Side-chain swaps in a minibinder against a lipocalin-like protein

The target is a lipocalin-like domain-containing protein from Bacteroidota.

Target sequence: MKNLLLALLLLYAVTSCSKEAELDTTPTEFSADQYPQKWQLVSMTGNIANMPAQTGAAMAWQEYYIIKANGTFCKTREHAGITTSASGTYKIDATTDMNYLKLTYENDSDIIGNCIVEPTETLQFQSEITLVLGEWSMCDGPRLEYKRVTYDGKED

Starting binder sequence: QKRYRLLVEMRMKDPNGKEYVKDIPISFPDGKLDKAMNRLYFIKEFYENLGFSDISMRLKIEEEQ

The two are predicted to dock like this:
């Protein structure tokens, strides 16, 4: 009886420590050569010191890219209940220092974020899951940061 | 022949009342003023969403060097 009570106490102590190796579900791992890819706008940063970044629902608009294996893309912006899309082709330009996503739009559009007349955007891969559109800041547009997110390829 | 460029002077106040003046170089895409103004629209929307007020825009024409 005494030895069984001590064994039961040791069993309860062991079960109380059972959370030491619990693994959180990691985010979906993304490969750079898996398509289609969805890149969701997550942050807007202005060109004025000491102003906080806009994130999440507080952003002035919502936006994403869909990048497809066939060399095409679609950009979608949702602003004030209006959804606008624009499409074109892309190339990935890999240098020794940096990787760029270079977009060429088929037609001009109000949702192109650049400082020139050409219907193009150049985004920088800051990681395998982070893209940045920085070129619009040259004319006081916001710096836009995108994260790769899960996309099943079904059209809504 | 001399060349000209378009600038937009944007004036705005932050939530604390501090005034900012920015000169934004904008090219006219083949005489299409509406496209030039549409590129400014989302810049204005971005700053309004941050609580900037009294935002005004003036078109300026400057001679290029």
């Amino acid at each position: 009886m005494k030895n069984l009570l001590l064994a039961l106490l040791l069993l309860y102590a062991v079960t109380s420590c059972s959370k030491e190796a619990e693994l959180d579900t990691t985010p979906t791992e993304f490969s750079a050569d898996q398509y289609p890819q969805k890149w969701q706008l997550v942050s807007m940063t202005g060109n004025i010191a000491n102003m906080p970044a806009q994130t999440g629902a507080a952003m002035a608009w919502q936006e994403y890219y869909i990048i497809k294996a066939n060399g095409t893309f679609c950009k979608t912006r949702e602003h004030a209940g209006i959804t606008t899309s624009a499409s074109g082709t892309y190339k990935i330009d890999a240098t020794t220092d940096m990787n760029y996503l270079k977009l060429t739009y088929e037609n001009d559009s109000d949702i192109i974020g650049n400082c020139i007349v050409e219907p193009t955007e150049t985004l920088q891969f800051q990681s395998e899951i982070t893209l940045v559109l920085g070129e619009w800041s040259m004319c006081d547009g916001p710096r836009l940061e995108y994260k790769r997110v899960t996309y099943d390829g079904k059209e809504d | 022949q001399k060349r000209y460029r378009l600038l937009v002077e944007m004036r705005m106040k932050d939530p604390n009342g501090k005034e900012y003046v920015k000169d934004i170089p904008i090219s006219f895409p083949d005489g299409k003023l509406d496209k030039a103004m549409n590129r400014l629209y989302f810049i204005k929307e971005f700053y309004e969403n941050l609580g900037f007020s009294d935002i005004s825009m003036r078109l300026k024409i400057e001679e290029e060097q």

All structures and outcomes here are computed predictions about the interface, not measurements.

Step 1. The starting binder, our first template, receives Ile24Ala, Arg39Lys and Tyr47Val. Ile24 rests on target Cys139 and Tyr47 on target Ile48, while helix residue Arg39 bonds to target Asp108, Asn114 and the Ile116 backbone. The predicted outcome is a loss of binding, and the template stays. The variant cannot be placed reliably; shortening all three side chains may remove too much support.

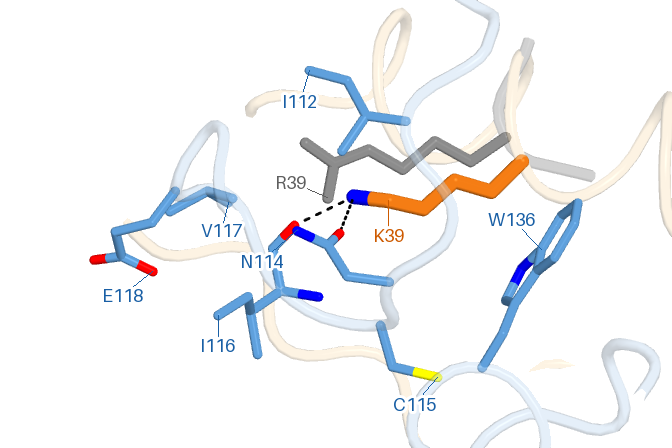
Arg39Lys near target Asn114 and Ile116, with the old side chain gray, the new one orange and target residues blue. Only one of the repeated predictions is pictured each time, with dashes for its possible hydrogen bonds; the text counts only contacts that most of the models share.

Step 2. Next come Lys22Arg and Leu50Gly. Strand residue Lys22 lies against target Ile48 and salt-bridges target Asp140; helix residue Leu50 touches target Gln54. Predicted affinity improves, making this the template. Arg22 keeps the lysine's contacts and Gly50 only grazes the target, but binder Phe46 and Tyr47 now reach target Met51. Removing the leucine may make room for that methionine.

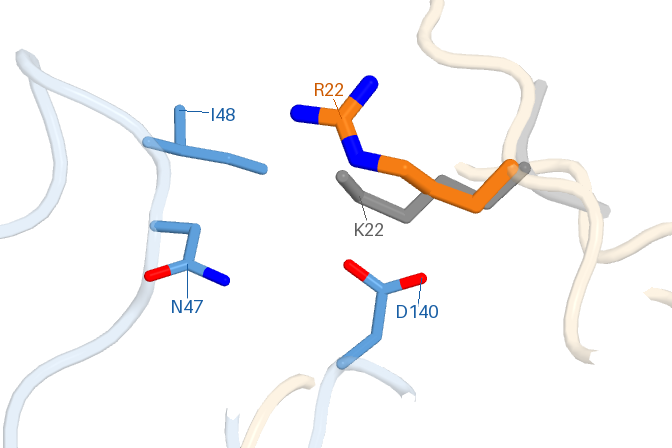
Lys22Arg with target Asn47, Ile48 and Asp140.

Step 3. Lys35Arg and Asn49Asp both alter the helix. Lys35 pairs with target Asp108, and Asn49 hydrogen-bonds to target Gln54 and the Ala58 backbone. The variant is expected to bind far more loosely and is dropped. Arg35 keeps the salt bridge and adds backbone bonds, while Asp49 retains only a contact with target Ala60. A carboxylate may sit badly there, though either swap could be responsible.

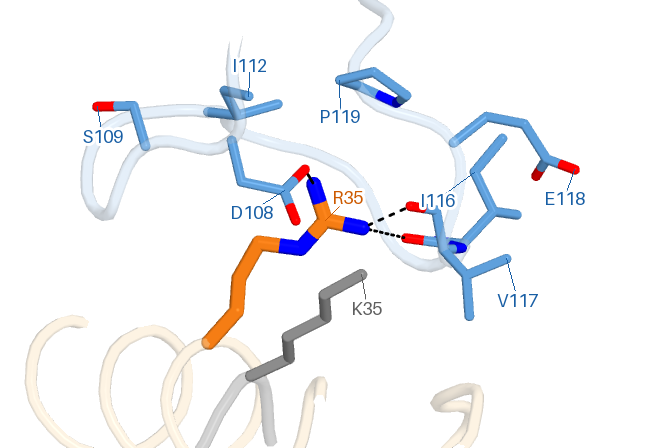
Lys35Arg with target Asp108, Ile116 and Val117.

Step 4. Pro15Lys changes a loop residue with no steady hold on the target. No real change in binding is predicted, so the template stands. The lysine finds no lasting partner either, which probably explains the indifference.

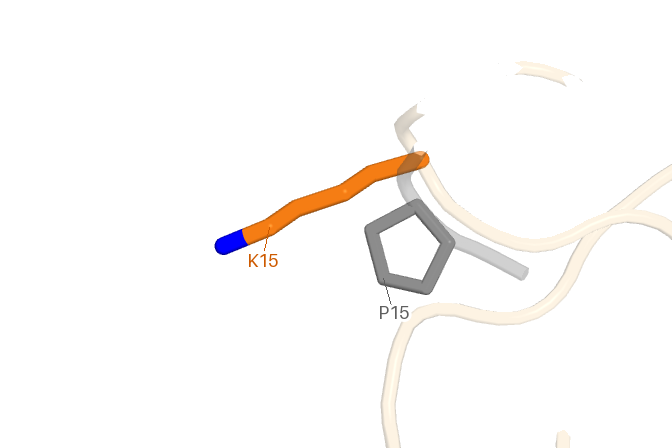
Pro15Lys, with no target residue near enough to draw.

Step 5. Asn49Ala removes the amide that bonds to target Gln54 and Ala58. Computed affinity is essentially unaltered, and the swap is not kept. Alanine still touches target Ala60. The hydrogen bonds therefore seem dispensable, and their loss alone is unlikely to explain step 3.

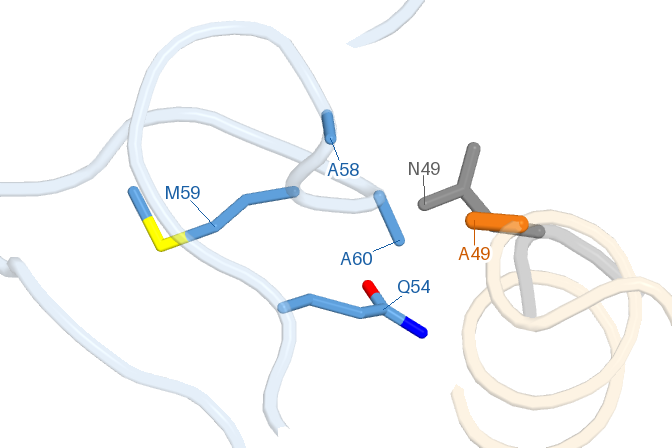
Asn49Ala with target Gln54, Ala58 and Ala60.

Step 6. Arg22Lys reverts the residue that meets target Ile48 and Asp140. The binder is predicted to bind as before, and Arg22 stays. Lysine makes the same contacts, so either long cation appears to serve, pointing to Leu50Gly as the source of the gain in step 2.

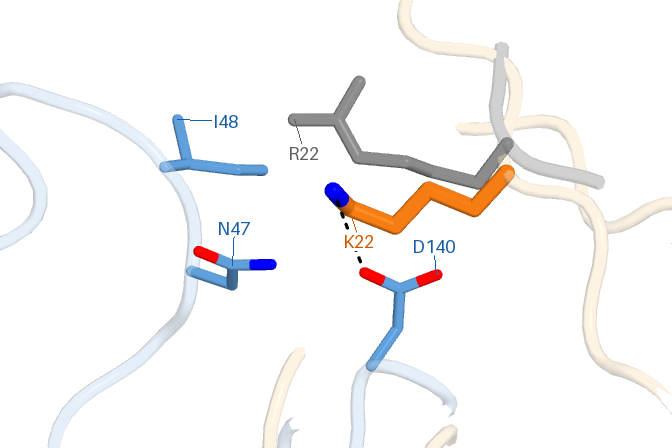
Arg22Lys with target Asn47, Ile48 and Asp140.

Step 7. Ile24Leu comes with Phe46Glu. Ile24 now only brushes target Cys139 and Asp140, whereas the Phe46 ring nestles among target Met44, Met51, Trp61 and Pro142. The predicted result is a large loss of binding, and both swaps are discarded. No dependable pose emerges. Putting a charge into that greasy pocket is the likelier cause, although it is not tested alone.

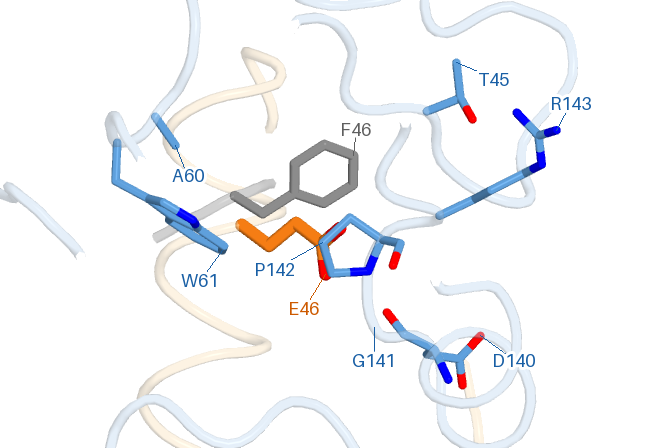
Phe46Glu overlaid on the template's pose, with target Trp61 and Pro142.

Step 8. Phe46Pro and Tyr47Ser replace the pocket ring and its neighbor, which leans on target Met51. Modelled affinity is severely compromised, so the template holds. Again the binding pose is uncertain. Both aromatic surfaces are gone, and proline, lacking a backbone NH, probably disturbs the helix as well.

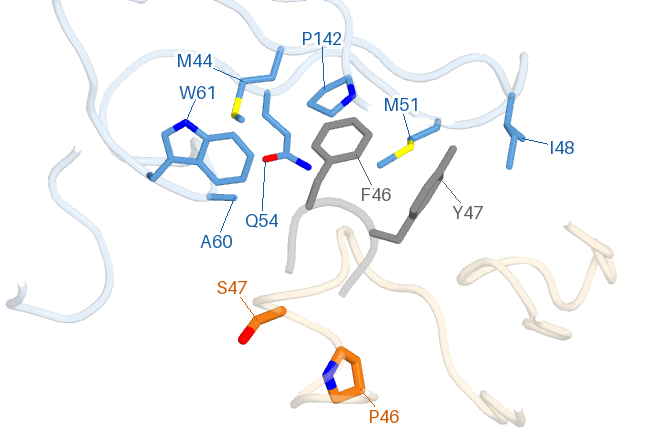
Phe46Pro and Tyr47Ser overlaid on the template's pose, with target Met44, Met51 and Trp61.

Step 9. Phe42Ser removes a helix ring that contacts target Trp61, Arg77, His79, Asp110 and Trp136. The binder is predicted to hold more loosely, and Phe42 is retained. Serine still touches both tryptophans and hydrogen-bonds to Arg77, but binder Tyr41 loses target His79. In this template, a hydroxyl apparently cannot replace the aromatic packing.

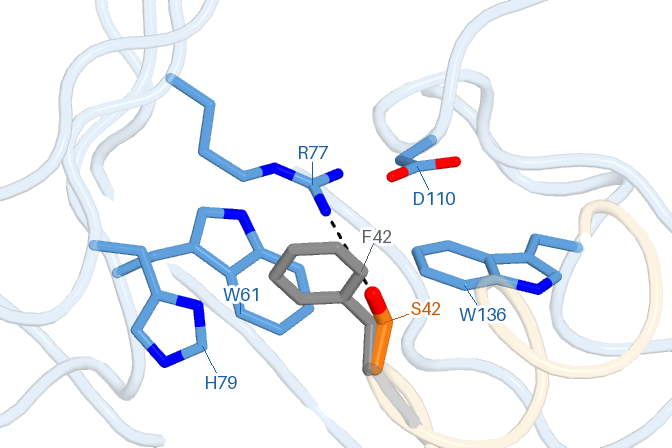
Phe42Ser with target Trp61, Arg77, His79 and Trp136.

Step 10. Phe52Val shrinks a loop residue lying on target Ile48 and Met51. The calculation shows no real change in binding, and the template stays. Valine hardly reaches either, and binder Lys35 loses its salt bridge. New contacts from binder Met12 to target Ile48, and from binder Pro15 and Asn16 to target Asn50, may compensate.

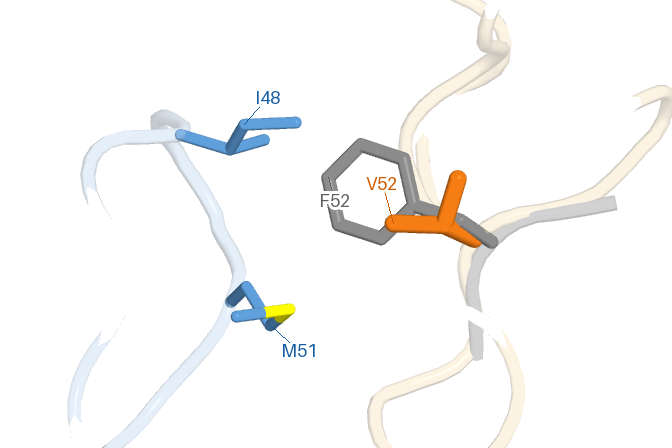
Phe52Val with target Ile48 and Met51.

Step 11. Pro15Lys, Asn16Asp and Tyr47Arg arrive together. Neither loop residue engages the target steadily, and Tyr47 touches target Met51. Predicted affinity rises, and all three enter the template. The loop remains free, but Arg47 lies along target Ile48 and Met51 and salt-bridges target Asp140. Its greasy stem and charged tip suit that mixed surface, making it the likeliest contributor, though it is not isolated.

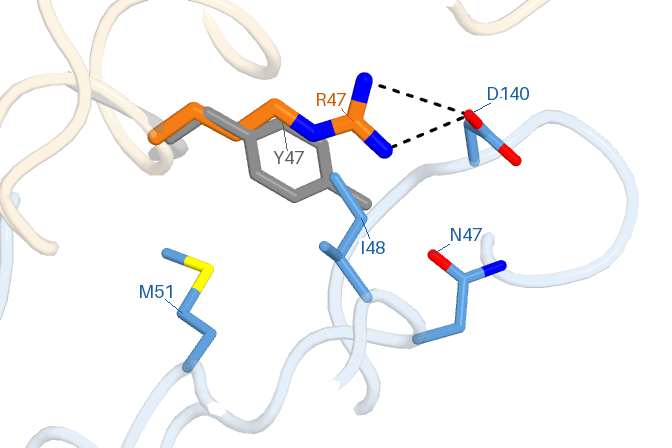
Tyr47Arg with target Ile48, Met51 and Asp140.

Step 12. Tyr20Gln and Lys35Leu replace a strand ring on target Ile48 and the helix lysine paired with target Asp108. The binder is expected to bind more tightly, and both swaps are carried forward. Gln20 keeps Ile48 and hydrogen-bonds to the target Ala49 backbone, while Leu35 settles against target Asp108 and Ser109. Binder Asp14 and Lys15 also reach target Asn50. The slimmer glutamine may let their loop approach, but the credit cannot be divided.

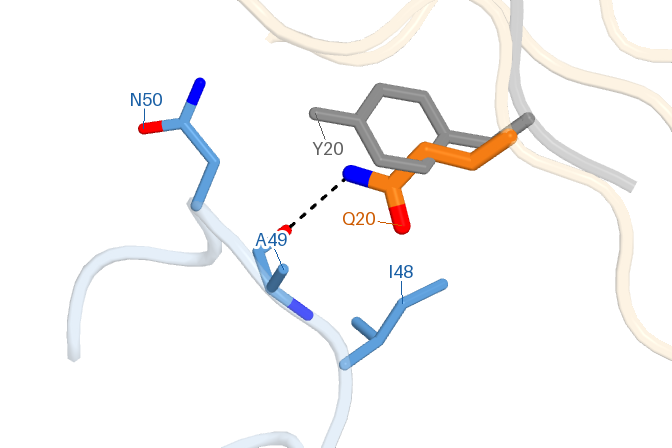
Tyr20Gln with target Ile48, Ala49 and Asn50.

Step 13. Pro25Val changes a strand residue resting on target Cys139. The predicted outcome is a gain in binding, giving a new template. Valine itself scarcely touches Cys139, but binder Ile26 now does, and binder Arg3 bonds to target Glu118 and the Ile116 backbone, while a few other contacts lapse. Valine suits a strand better than proline, so the benefit is probably indirect.

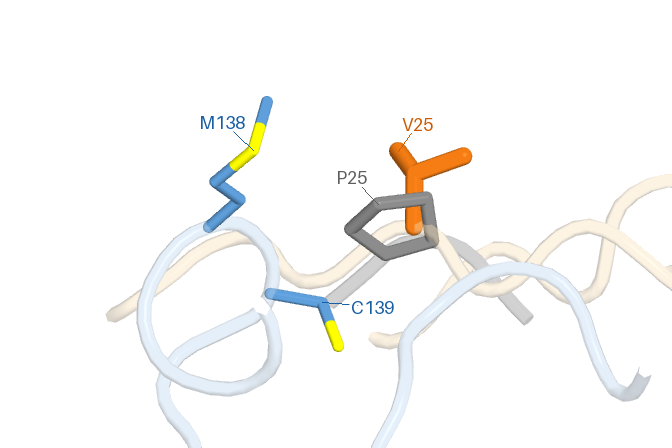
Pro25Val with target Met138 and Cys139.

Step 14. Phe42Ser returns, with Ser53Thr. Phe42 sits among target Trp61, Arg77, His79 and Trp136; loop residue Ser53 has no steady partner. Computed affinity is about unchanged, and neither swap is kept. Ser42 touches only the tryptophans, and Thr53 stays free. The contacts do not explain the difference from step 9, but the need for this ring seems to depend on context.

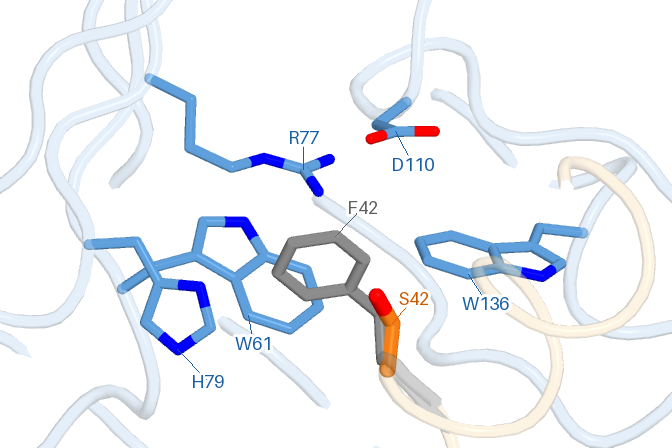
Phe42Ser with target Trp61, Arg77, His79 and Trp136.

Step 15. Asp16Met replaces a loop residue that now hydrogen-bonds to target Asn50. The variant is modelled to bind as before, so Asp16 remains. Methionine only skims Asn50, and binder Lys15 lets go of it too, suggesting that these peripheral bonds add little.

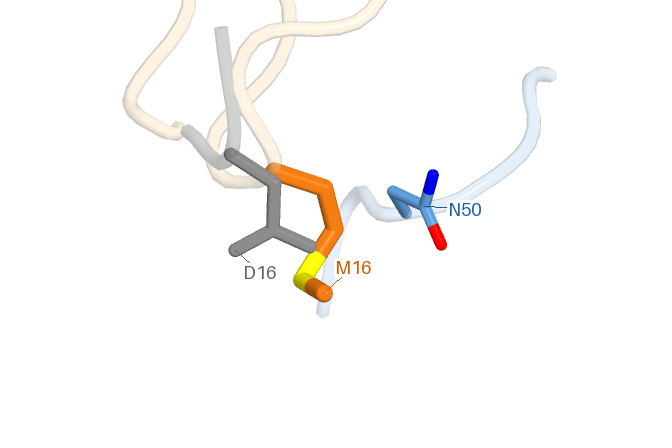
Asp16Met with target Asn50.

Step 16. Asp16Glu, Gly50Ala and Phe52Leu are combined. Asp16 bonds to target Asn50, Gly50 grazes target Met51, and Phe52 covers target Ile48 and Met51. Binding is predicted not to change appreciably, and the template stands. Ala50 meets Met51, Leu52 makes only slight contact, and the loop largely releases Asn50. These edge positions appear forgiving.

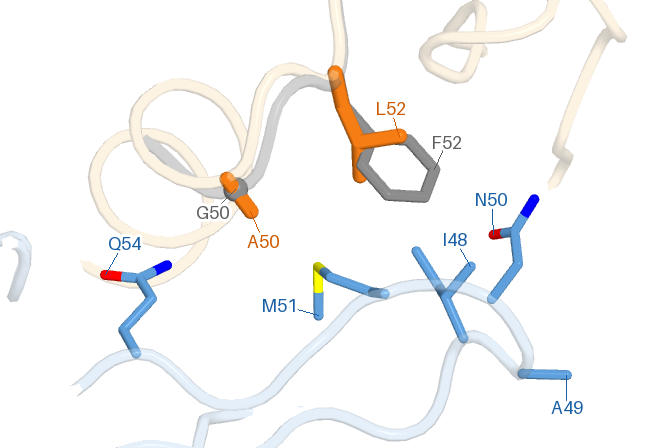
Phe52Leu and Gly50Ala with target Ile48, Met51 and Gln54.

Step 17. Asp14Arg accompanies Arg39Tyr. Strand residue Asp14 bonds to target Asn50, while Arg39 hydrogen-bonds to target Ile112 and Asn114 and lies against target Val117. Predicted affinity falls sharply, and the pair is rejected. No trustworthy pose is found. Tyrosine probably cannot reproduce the guanidinium's bonds to the target backbone, though Arg14 may share the blame.

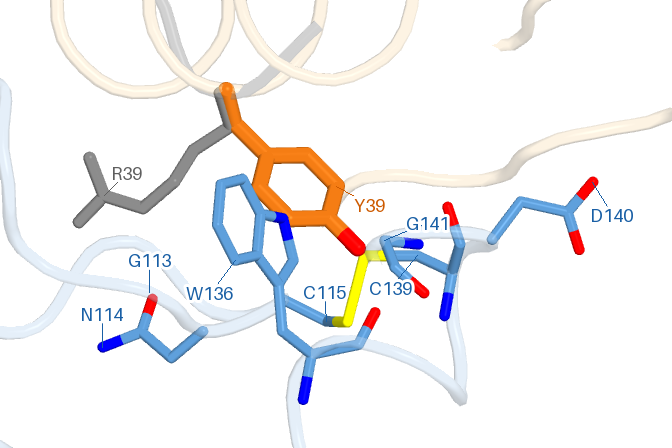
Arg39Tyr overlaid on the template's pose, with target Gly113, Asn114 and Trp136.

Step 18. Ile43Tyr, Arg47Lys and Phe52His are tried together. Helix residue Ile43 fits against target Trp136, Asp140 and Gly141, Arg47 pairs with target Asp140, and Phe52 covers target Ile48 and Met51. The variant is expected to bind more loosely and is set aside. Tyr43 hydrogen-bonds to Trp136 and Lys47 keeps the salt bridge, but His52 loses Ile48, and binder Tyr41 and Phe46 lose target His79 and Trp61, respectively. The bulkier tyrosine may nudge the helix away, though no swap is isolated.

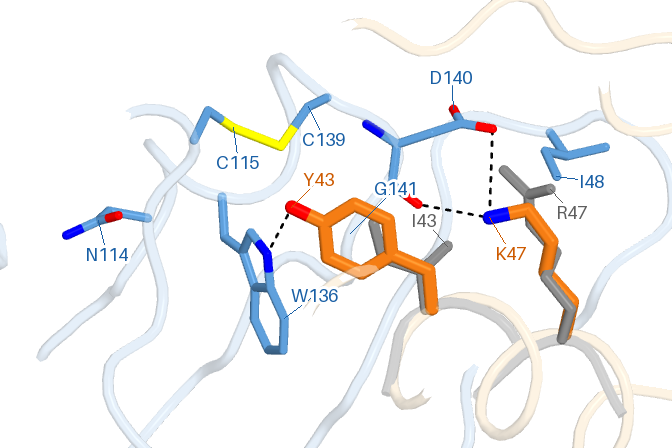
Ile43Tyr and Arg47Lys with target Ile48, Trp136 and Asp140.

The best design is the template from step 13, carrying Pro15Lys, Asn16Asp, Tyr20Gln, Lys22Arg, Pro25Val, Lys35Leu, Tyr47Arg and Leu50Gly. It is predicted to bind far better than the start, with a confidently modelled interface.

Final binder sequence: QKRYRLLVEMRMKDKDGKEQVRDIVISFPDGKLDLAMNRLYFIKEFRENGGFSDISMRLKIEEEQ

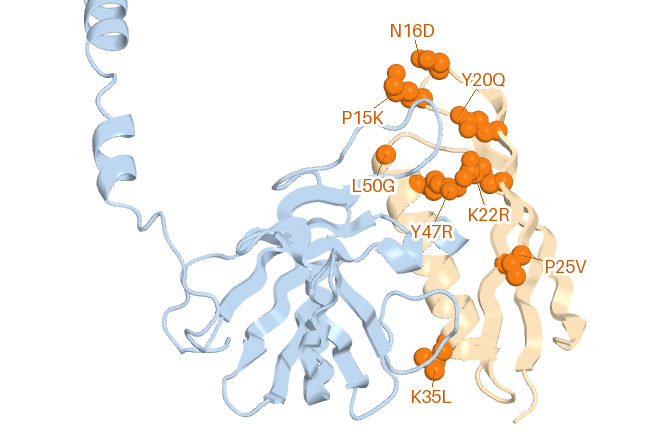
The final complex, with the target pale blue, the binder pale orange and side chains that differ from the start as orange spheres.

The predictions favor a binder helix with a hydrophobic center: Phe46 in the pocket by target Met44, Trp61 and Pro142, a compact Ile43 against target Trp136 and, less consistently, an aromatic ring at 42. Around it they favor Arg39 for the target backbone at Ile112 and Asn114, and long cations at binder positions 22 and 47 to cross target Ile48 and reach Asp140. A small residue at 50 and valine at 25 seem to help their neighbors engage, and Gln20 with Leu35 is favored as a pair. Binder positions 15, 16 and 52 tolerate several side chains, and 49 accepts alanine. On the evidence of combined swaps, the things to avoid are charge or proline at 46, replacing Arg39, extra bulk at 43, and Asp49 together with Arg35.